Client: My target is dihydrofolate reductase from Hyphomicrobiales: MRVPIAIVAAVASNRVIGRDNGMPWRLPSDLKRFKAITWGKPLIVGRRSHAAIGRPLPGRETIVLTRDRAFQEEGVHVAHDLKDALGLAEAIAEGMGADEIISVGGGEIYELTLPLATVMHLTEIDAAPDGDVLFPEYDASQWRETFREEHAAGGRDEYGFTFRDLVRTRGA

The starting design is a 70-residue minibinder: STLADIEELKKITARHMKEHAKKSEEMRELLEEAEEKVKDAEKTLNEGDHEEAQEKANDVLEDLFREFGQ

Backbone model:
């Protein structure tokens, strides 16, 4: 049984998703959504993104996709190409009862997984900051919005943003 | 373990402080807040509340990953 591949990303209006010093915004509401969407699921993450905290996220199963064949870490799964990462992720999802395999970035991981993804959980941010990591371009006509929730800036959320769920309409 | 998570968070937060805090005041404030949360998690652990201490450590892991991991 095939488990869909979903992307989870926070994306600025100019497609920036980050730069060397992290995300160029602070949105606590996005942090809560990220945790809720990813909980109980296998995650595919790049080596640099994982190294940002050096520990696997609790309540999820982490697959680090890296070309470094010497990399090992207790508590994570390691894959050296996308096909192997997806094979591990499908087996793990079956064992966990998860309904999605989640791609959580960074930019190289999004580029590798977007052609195969059939779901996107996006946070679209009403800001256009400077940044050097971009979300891949995609053809919006191939995606159908299944959920939308707009939020104004305020409280602890620095910018306005929109949660969007998208499903691919033509298959991967 | 909870203790291992807290010790790693101390190291990771200090690394981010060294690498990023001088680049912006907002980043320094975020990392100072993260350090305070790690200290609070350690205090909770020392008081014997292991489950609560782990929850506090997990919150810091979540914050740091979302800030630095994408």
């Amino acid at each position: 049984m095939r488990v869909p591949i979903a992307i989870v990303a926070a994306v600025a209006s100019n497609r920036v998703i980050g730069r060397d010093n992290g995300m160029p915004w602070r949105l606590p509401s996005d942090l809560k959504r990220f945790k809720a969407i990813t909980w109980g699921k296998p995650l595919i993450v790049g080596r640099r993104s994982h190294a940002a905290i050096g520990r696997p996220l609790p309540g999820r199963e982490t697959i680090v996709l890296t070309r470094d064949r010497a990399f090992q870490e207790e508590g994570v799964h390691v894959a050296h190409d996308l096909k192997d990462a997806l094979g591990l992720a499908e087996a793990i999802a079956e064992g966990m009862g998860a309904d999605e395999i989640i791609s959580v970035g960074g930019g190289e991981i999004y580029e590798l997984t977007l052609p195969l993804a059939t779901v996107m959980h996006l946070t679209e941010i009403d800001a256009a900051p400077d940044g050097d990591v971009l979300f891949p371009e995609y053809d919006a006509s191939q995606w159908r919005e299944t959920f939308r929730e707009e939020h104004a800036a305020g409280g602890r959320d620095e910018y306005g943003f929109t949660f969007r769920d998208l499903v691919r309409t033509r298959g991967a | 373990s909870t203790l291992a998570d807290i010790e790693e968070l101390k190291k990771i937060t200090a690394r981010h402080m060294k690498e990023h805090a001088k680049k912006s005041e907002e980043m320094r404030e975020l990392l100072e807040e993260a350090e305070e949360k790690v200290k609070d998690a350690e205090k909770t652990l020392n008081e014997g509340d292991h489950e609560e201490a782990q929850e506090k450590a997990n919150d810091v892991l979540e914050d740091l990953f979302r800030e630095f991991g994408q």

What is the site like?

Consultant: Binder helix 3 lies against a hydrophobic patch formed by target Leu31, Phe34, Ile53 and Leu57, with its tail reaching toward target Tyr110. Helix 1 runs past target Ala52 and Arg55, and helix 2 meets the target loop carrying Arg26. All structures and binding effects here are computed, not measured.

Client: What happens with Arg66 to Tyr and Glu67 to Gly, in helix 3?

Consultant: The pair is computed to be favorable, and this variant becomes the incumbent, the best design so far and the base for further edits. Tyr66 replaces a salt bridge to target Asp30 with a hydrogen bond and stays against target Met23 and Leu31. Gly67 keeps the backbone hydrogen bond to Met23, which needs no side chain. Shedding charge may suit this largely nonpolar pocket, but neither edit is isolated.

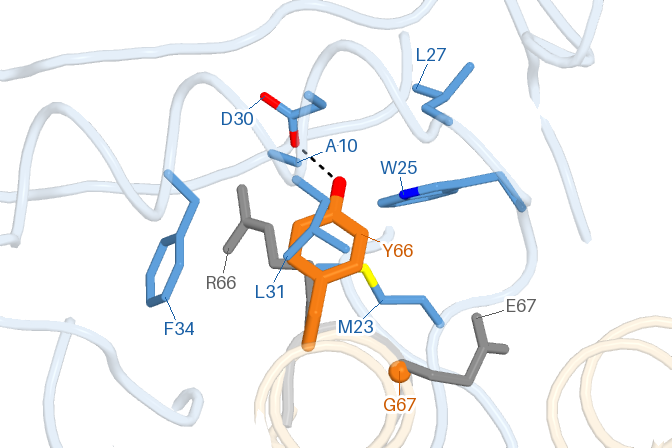
Arg66 to Tyr and Glu67 to Gly, with old side chains gray, new ones orange, and target residues including Met23, Asp30 and Leu31 blue. The close-ups each come from a single predicted structure, whose polar contacts are dashed; the description keeps to bonds found in a majority of the models.

Client: And Met27 to Tyr, in helix 2?

Consultant: This is computed to be favorable and carries forward. Methionine only grazes target Arg19 and Asp20, whereas tyrosine rests on target Gly22 and Met23 and hydrogen-bonds to the backbone of Arg19 and Gly22. A ring with a polar tip seems to suit this loop.

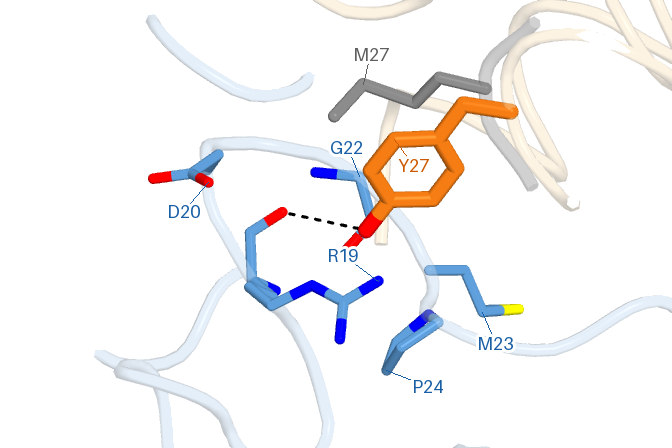
Met27 to Tyr beside target Arg19, Gly22 and Met23.

Client: What about Leu61 to Asp in helix 3, with Gln70 to Met in the tail?

Consultant: Together they are computed to be strongly unfavorable, so the incumbent stands. There, Leu61 covers target Ile53, Arg55 and Pro58, while Gln70 makes only glancing contact. The variant has no reliable predicted placement. A carboxylate on nonpolar surface could be costly, though either edit may be responsible.

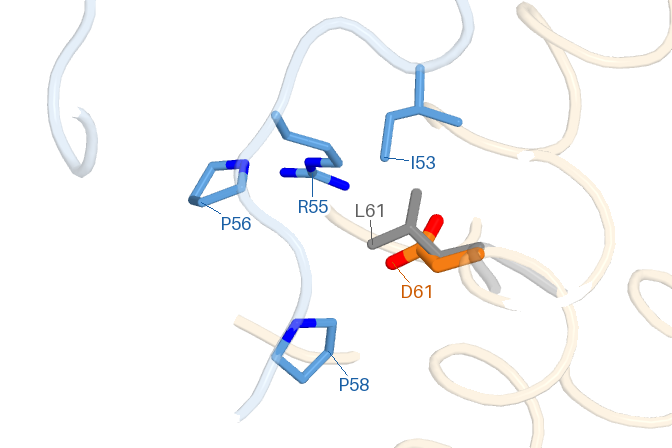
Leu61 to Asp, overlaid on the earlier design's pose, near target Ile53, Arg55 and Pro58.

Client: Leu30 to Tyr in helix 2, with Phe65 to Leu in helix 3?

Consultant: The incumbent stays, as this trial is computed to be strongly unfavorable. Leu30 normally leans on target Arg26, and Phe65 nestles among target Phe34, Val45, Ile53 and Leu57. Leucine might underfill that pocket, but the variant cannot be placed confidently and the two effects cannot be separated.

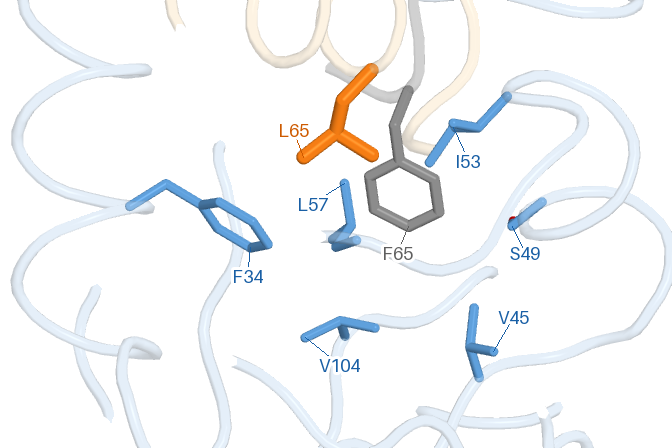
Phe65 to Leu among target Phe34, Val45, Ile53 and Leu57.

Client: How does Gly67 to Tyr fare?

Consultant: It is computed to be favorable and joins the incumbent. The backbone bond to target Met23 persists, while the new side chain contacts target Met23, Arg26 and Leu31 and hydrogen-bonds to the backbone of Leu27. It probably helps by filling space that glycine leaves empty, and may also steady the helix.

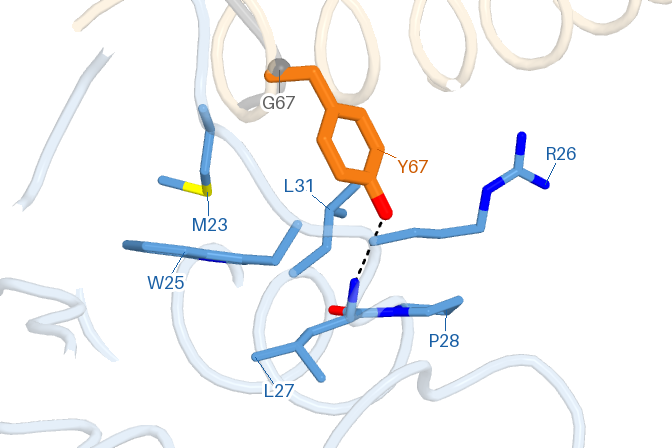
Gly67 to Tyr near target Met23, Arg26, Leu27 and Leu31.

Client: Glu26 to Leu in helix 2, with Glu62 to Leu in helix 3?

Consultant: The combination is computed to be favorable, and both are kept. Leu26 removes a negative charge near target Glu158 and lies against target Pro24 and Trp25. Leu62 gives up a salt bridge to target Arg60 but adds contact with target Leu31, Phe34 and Leu57. Less repulsion and more hydrophobic burial could each contribute.

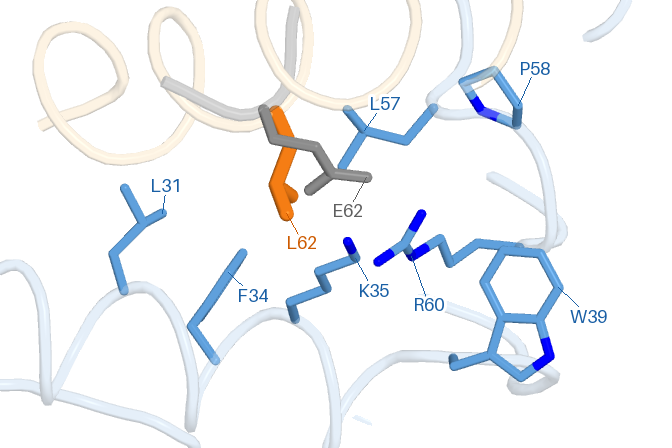
Glu62 to Leu beside target Leu31, Phe34, Leu57 and Arg60.

Client: What does Asp5 to Tyr do in helix 1?

Consultant: It is computed to be about neutral, so Asp5 stays. Its salt bridge to target Arg55 gives way to tyrosine packing, while binder Glu8 pairs with that arginine, perhaps compensating.

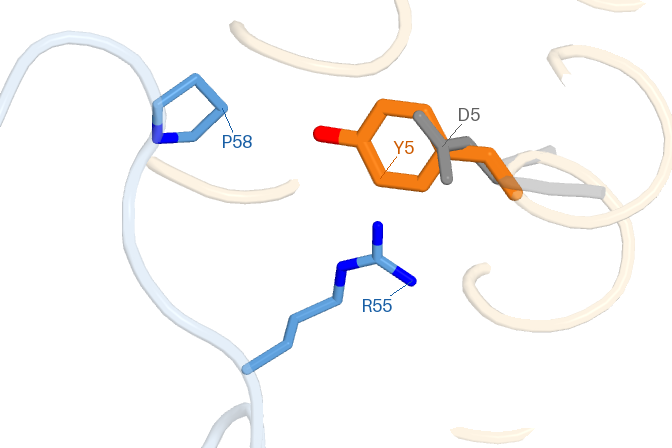
Asp5 to Tyr near target Arg55 and Pro58.

Client: Leu61 to Glu together with Leu62 to His?

Consultant: That is computed to be unfavorable, and both leucines remain. Glu61 gains a salt bridge to target Arg55 but loses target Pro58, and neither new residue touches target Leu57. The added charge pair apparently does not repay the lost nonpolar contact.

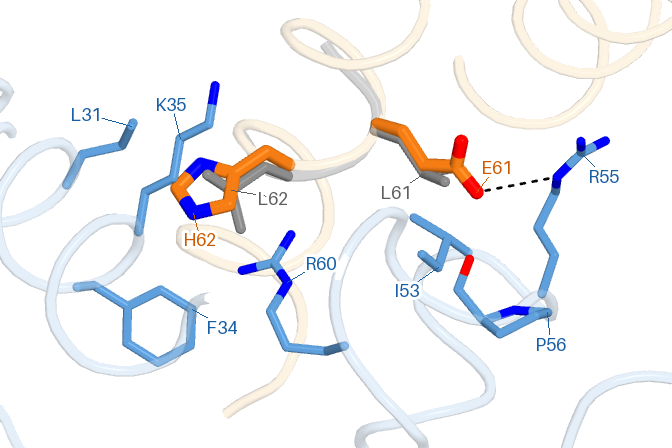
Leu61 to Glu and Leu62 to His near target Phe34, Lys35, Ile53 and Arg55.

Client: And His16 to Tyr, in helix 1?

Consultant: This edit is computed to be unfavorable and is dropped. Both residues touch target Ala52 and hydrogen-bond to its backbone, so their own contacts don't explain it. Others disappear, including binder Arg15's bond to target Ala51, suggesting that the larger ring shifts the fit.

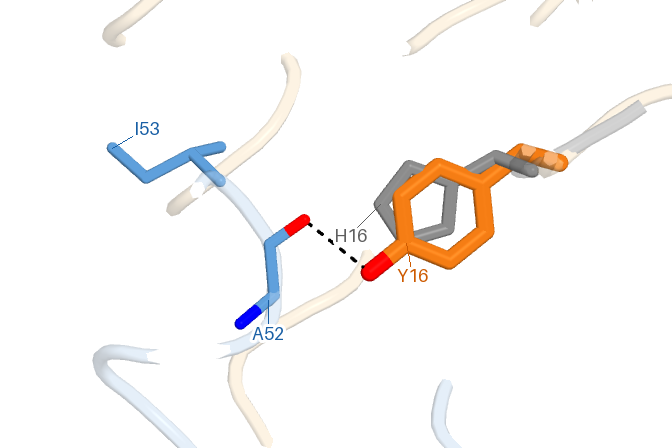
His16 to Tyr beside target Ala52 and Ile53.

Client: What about Leu30 to Val, Asn58 to Leu, Leu61 to Arg and Gly69 to Tyr, spanning helices 2 and 3 and the tail?

Consultant: The set is computed to be strongly unfavorable, and none is kept. Val30 loses target Arg26, Leu58 retains target Pro58, and Arg61 brings positive charge close to target Arg55. Tyr69 adds packing and a hydrogen bond to target Tyr110. Repulsion and lost contact may outweigh those gains, but no single edit can be blamed.

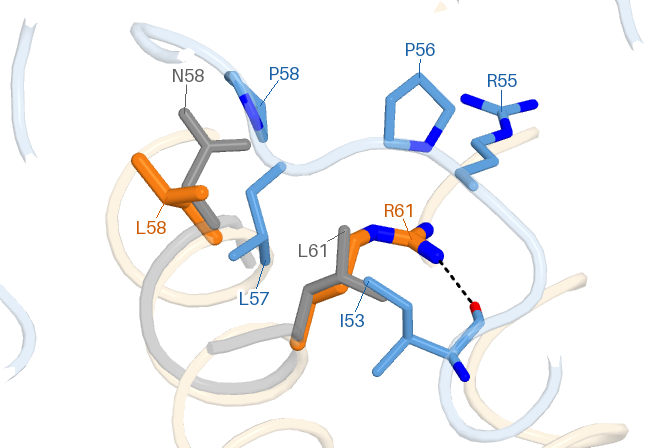
Leu61 to Arg and Asn58 to Leu near target Ile53, Arg55 and Pro58.

Client: Ala4 to Glu, in helix 1?

Consultant: The effect is computed to be essentially neutral, leaving the incumbent unchanged. Neither residue makes lasting contact with the target.

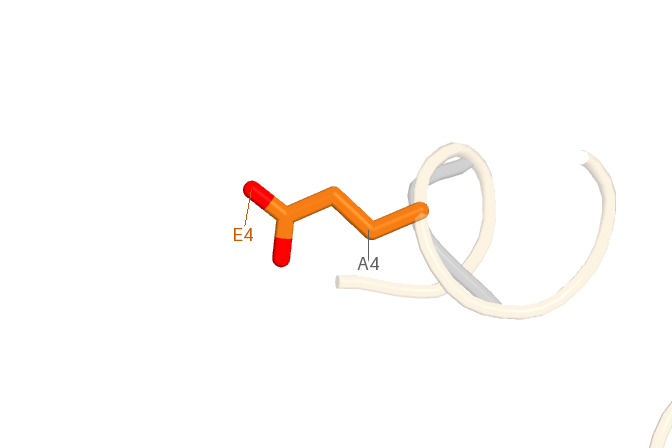
Ala4 to Glu, with no target residue close enough to draw.

Client: Phe65 to Lys?

Consultant: This is computed to be strongly unfavorable, so Phe65 stays. Its ring sits among target Phe34, Val45, Ile53, Leu57 and Val104, and with lysine no dependable bound arrangement emerges. The pocket probably needs the ring's nonpolar bulk and tolerates charge poorly.

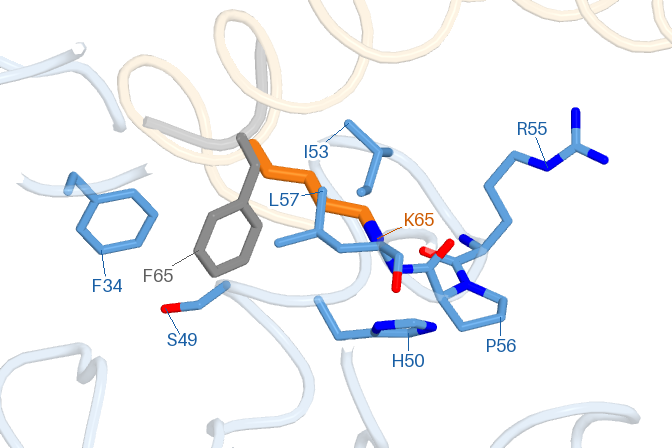
Phe65 to Lys, overlaid on the earlier design's pose, near target Phe34, Ile53 and Leu57.

Client: And next door, Leu64 to Trp?

Consultant: It is computed to be strongly unfavorable and is left out. Tryptophan presses on target Ile53, which leucine only brushes, but binder Leu61 loses target Leu57, and binder Leu62 loses target Leu31 and Phe34. The bulk may nudge helix 3 out of its seat.

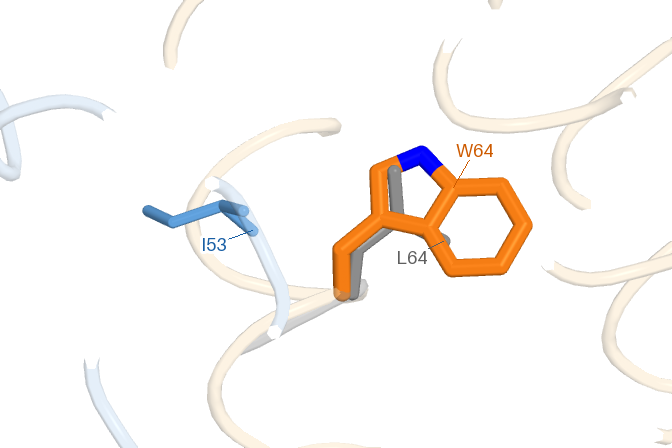
Leu64 to Trp beside target Ile53.

Client: How about Tyr27 to His?

Consultant: That is computed to be roughly neutral, and Tyr27 remains. Histidine gives up tyrosine's bonds to target Arg19 and Gly22 and some packing, but still rests on Gly22 and bonds to the backbone of target Met23. Either polar ring seems to serve.

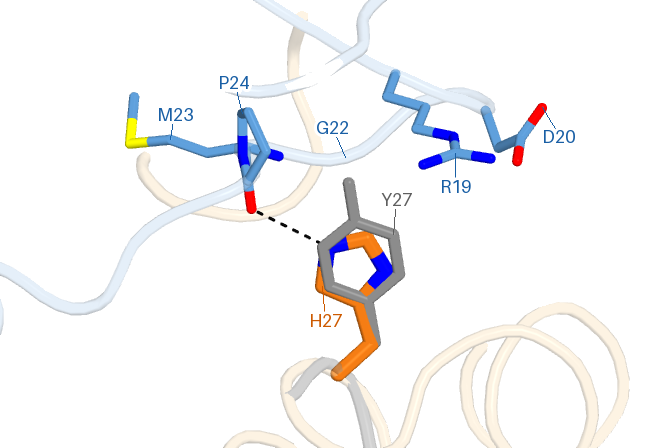
Tyr27 to His near target Arg19, Gly22 and Met23.

Client: Glu8 to Gln and His20 to Val in helix 1, with Tyr27 to Ile and Glu33 to Trp in helix 2?

Consultant: The incumbent holds, because these are computed to be strongly unfavorable. Glu8 only skims target Arg55, but His20 touches target Asn21, Tyr27 bonds to the loop backbone, and Glu33 forms salt bridges with target Arg26 and Arg156. Removing those polar groups may matter, though the variant's placement is too uncertain to tell.

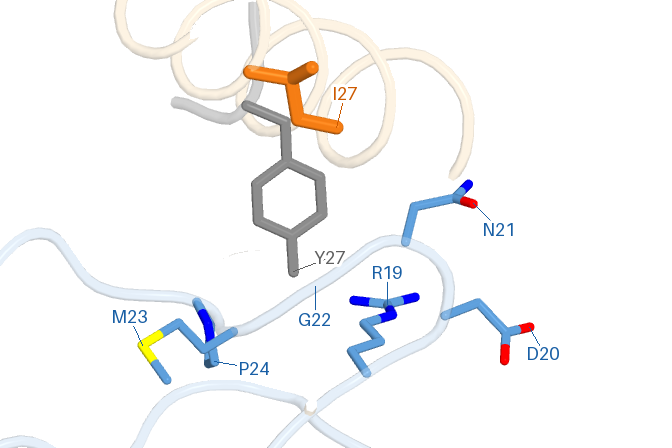
Tyr27 to Ile beside target Arg19, Asn21, Gly22 and Met23.

Client: What happens with His16 to Phe?

Consultant: It is computed to be unfavorable, so histidine stays. Phenylalanine touches target Ala52 and Ile53 but loses the hydrogen bond, and binder Ile12 and Arg15 lose contacts too. Since tyrosine keeps that bond and also fares worse, ring size is the likelier shared cause.

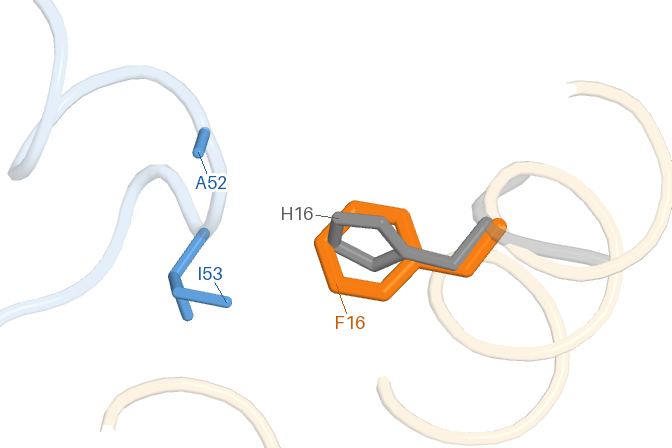
His16 to Phe near target Ala52 and Ile53.

Client: Lys22 to Pro in helix 1, Val60 to Ile and Asp63 to Tyr in helix 3, and Gly69 to His in the tail?

Consultant: This group is computed to be favorable and gives the new incumbent. Positions 22 and 60 have no stable target contact before or after. Tyr63 settles against target Leu31, which aspartate hardly reaches. His69 keeps the backbone's bond to target Ser49, packs against it and bonds to the backbone of target Val104, as binder Gln70 now does. Fuller occupation of the site may help, but the credit belongs to the group.

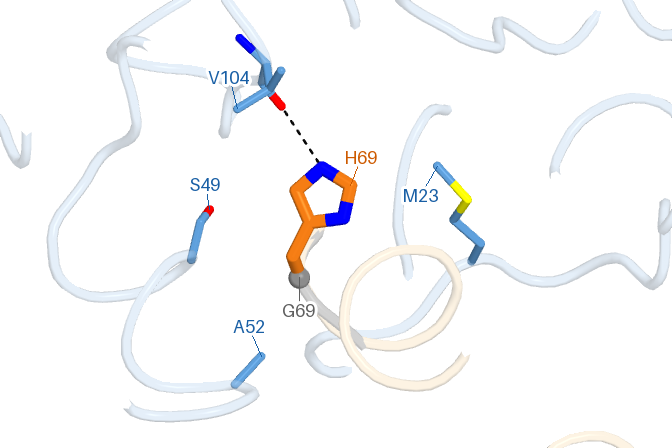
Gly69 to His near target Met23, Ser49 and Val104.

Client: And Glu8 to Gln, Leu26 to Trp, Leu62 to Tyr and Tyr66 to Leu?

Consultant: They are computed to be strongly unfavorable and are not adopted. Gln8 adds a hydrogen bond to target Arg55, but Trp26 trades target Pro24 for Arg26, Tyr62 loses target Phe34 and Leu57, and Leu66 cannot keep the bond to target Asp30. Binder Gln70 also loses hydrogen bonds. Several losses may add up.

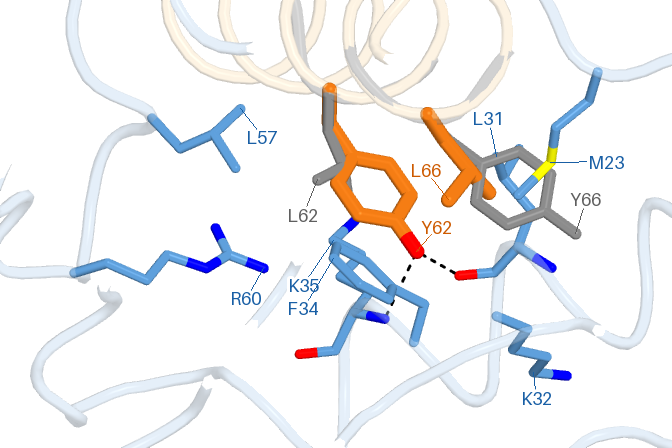
Leu62 to Tyr and Tyr66 to Leu near target Met23, Leu31, Phe34 and Leu57.

Client: Which design is best overall?

Consultant: The incumbent, which is computed to be far more favorable than the start and has a confidently predicted interface. It carries Pro22, Leu26, Tyr27, Ile60, Leu62, Tyr63, Tyr66, Tyr67 and His69.

Its sequence is: STLADIEELKKITARHMKEHAPKSELYRELLEEAEEKVKDAEKTLNEGDHEEAQEKANDILLYLFYYFHQ

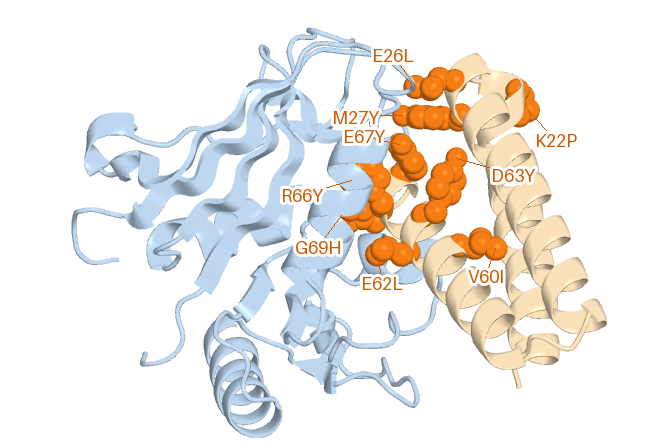
The whole final complex, with the target pale blue, the binder pale orange and side chains that differ from the start as orange spheres.

Client: So what does this target want from a binder?

Consultant: The predictions favor a hydrophobic face on helix 3, with Phe65 in the pocket around target Phe34 and Leu57, supported by leucines at binder positions 61 and 62. Around it, they favor binder rings that hydrogen-bond to target backbone: His16, Tyr67, and Tyr or His at 27. The best design also has Leu26 on target Trp25, Glu33 by target Arg26 and Arg156, Tyr66 bonded to target Asp30, and a polar tail, though evidence for these and for Leu61 and Leu62 comes from combined edits.

They disfavor lysine at binder position 65, tryptophan at 64 and larger rings at 16. Charge at 61 also looks risky, since every combination containing it is computed to be unfavorable.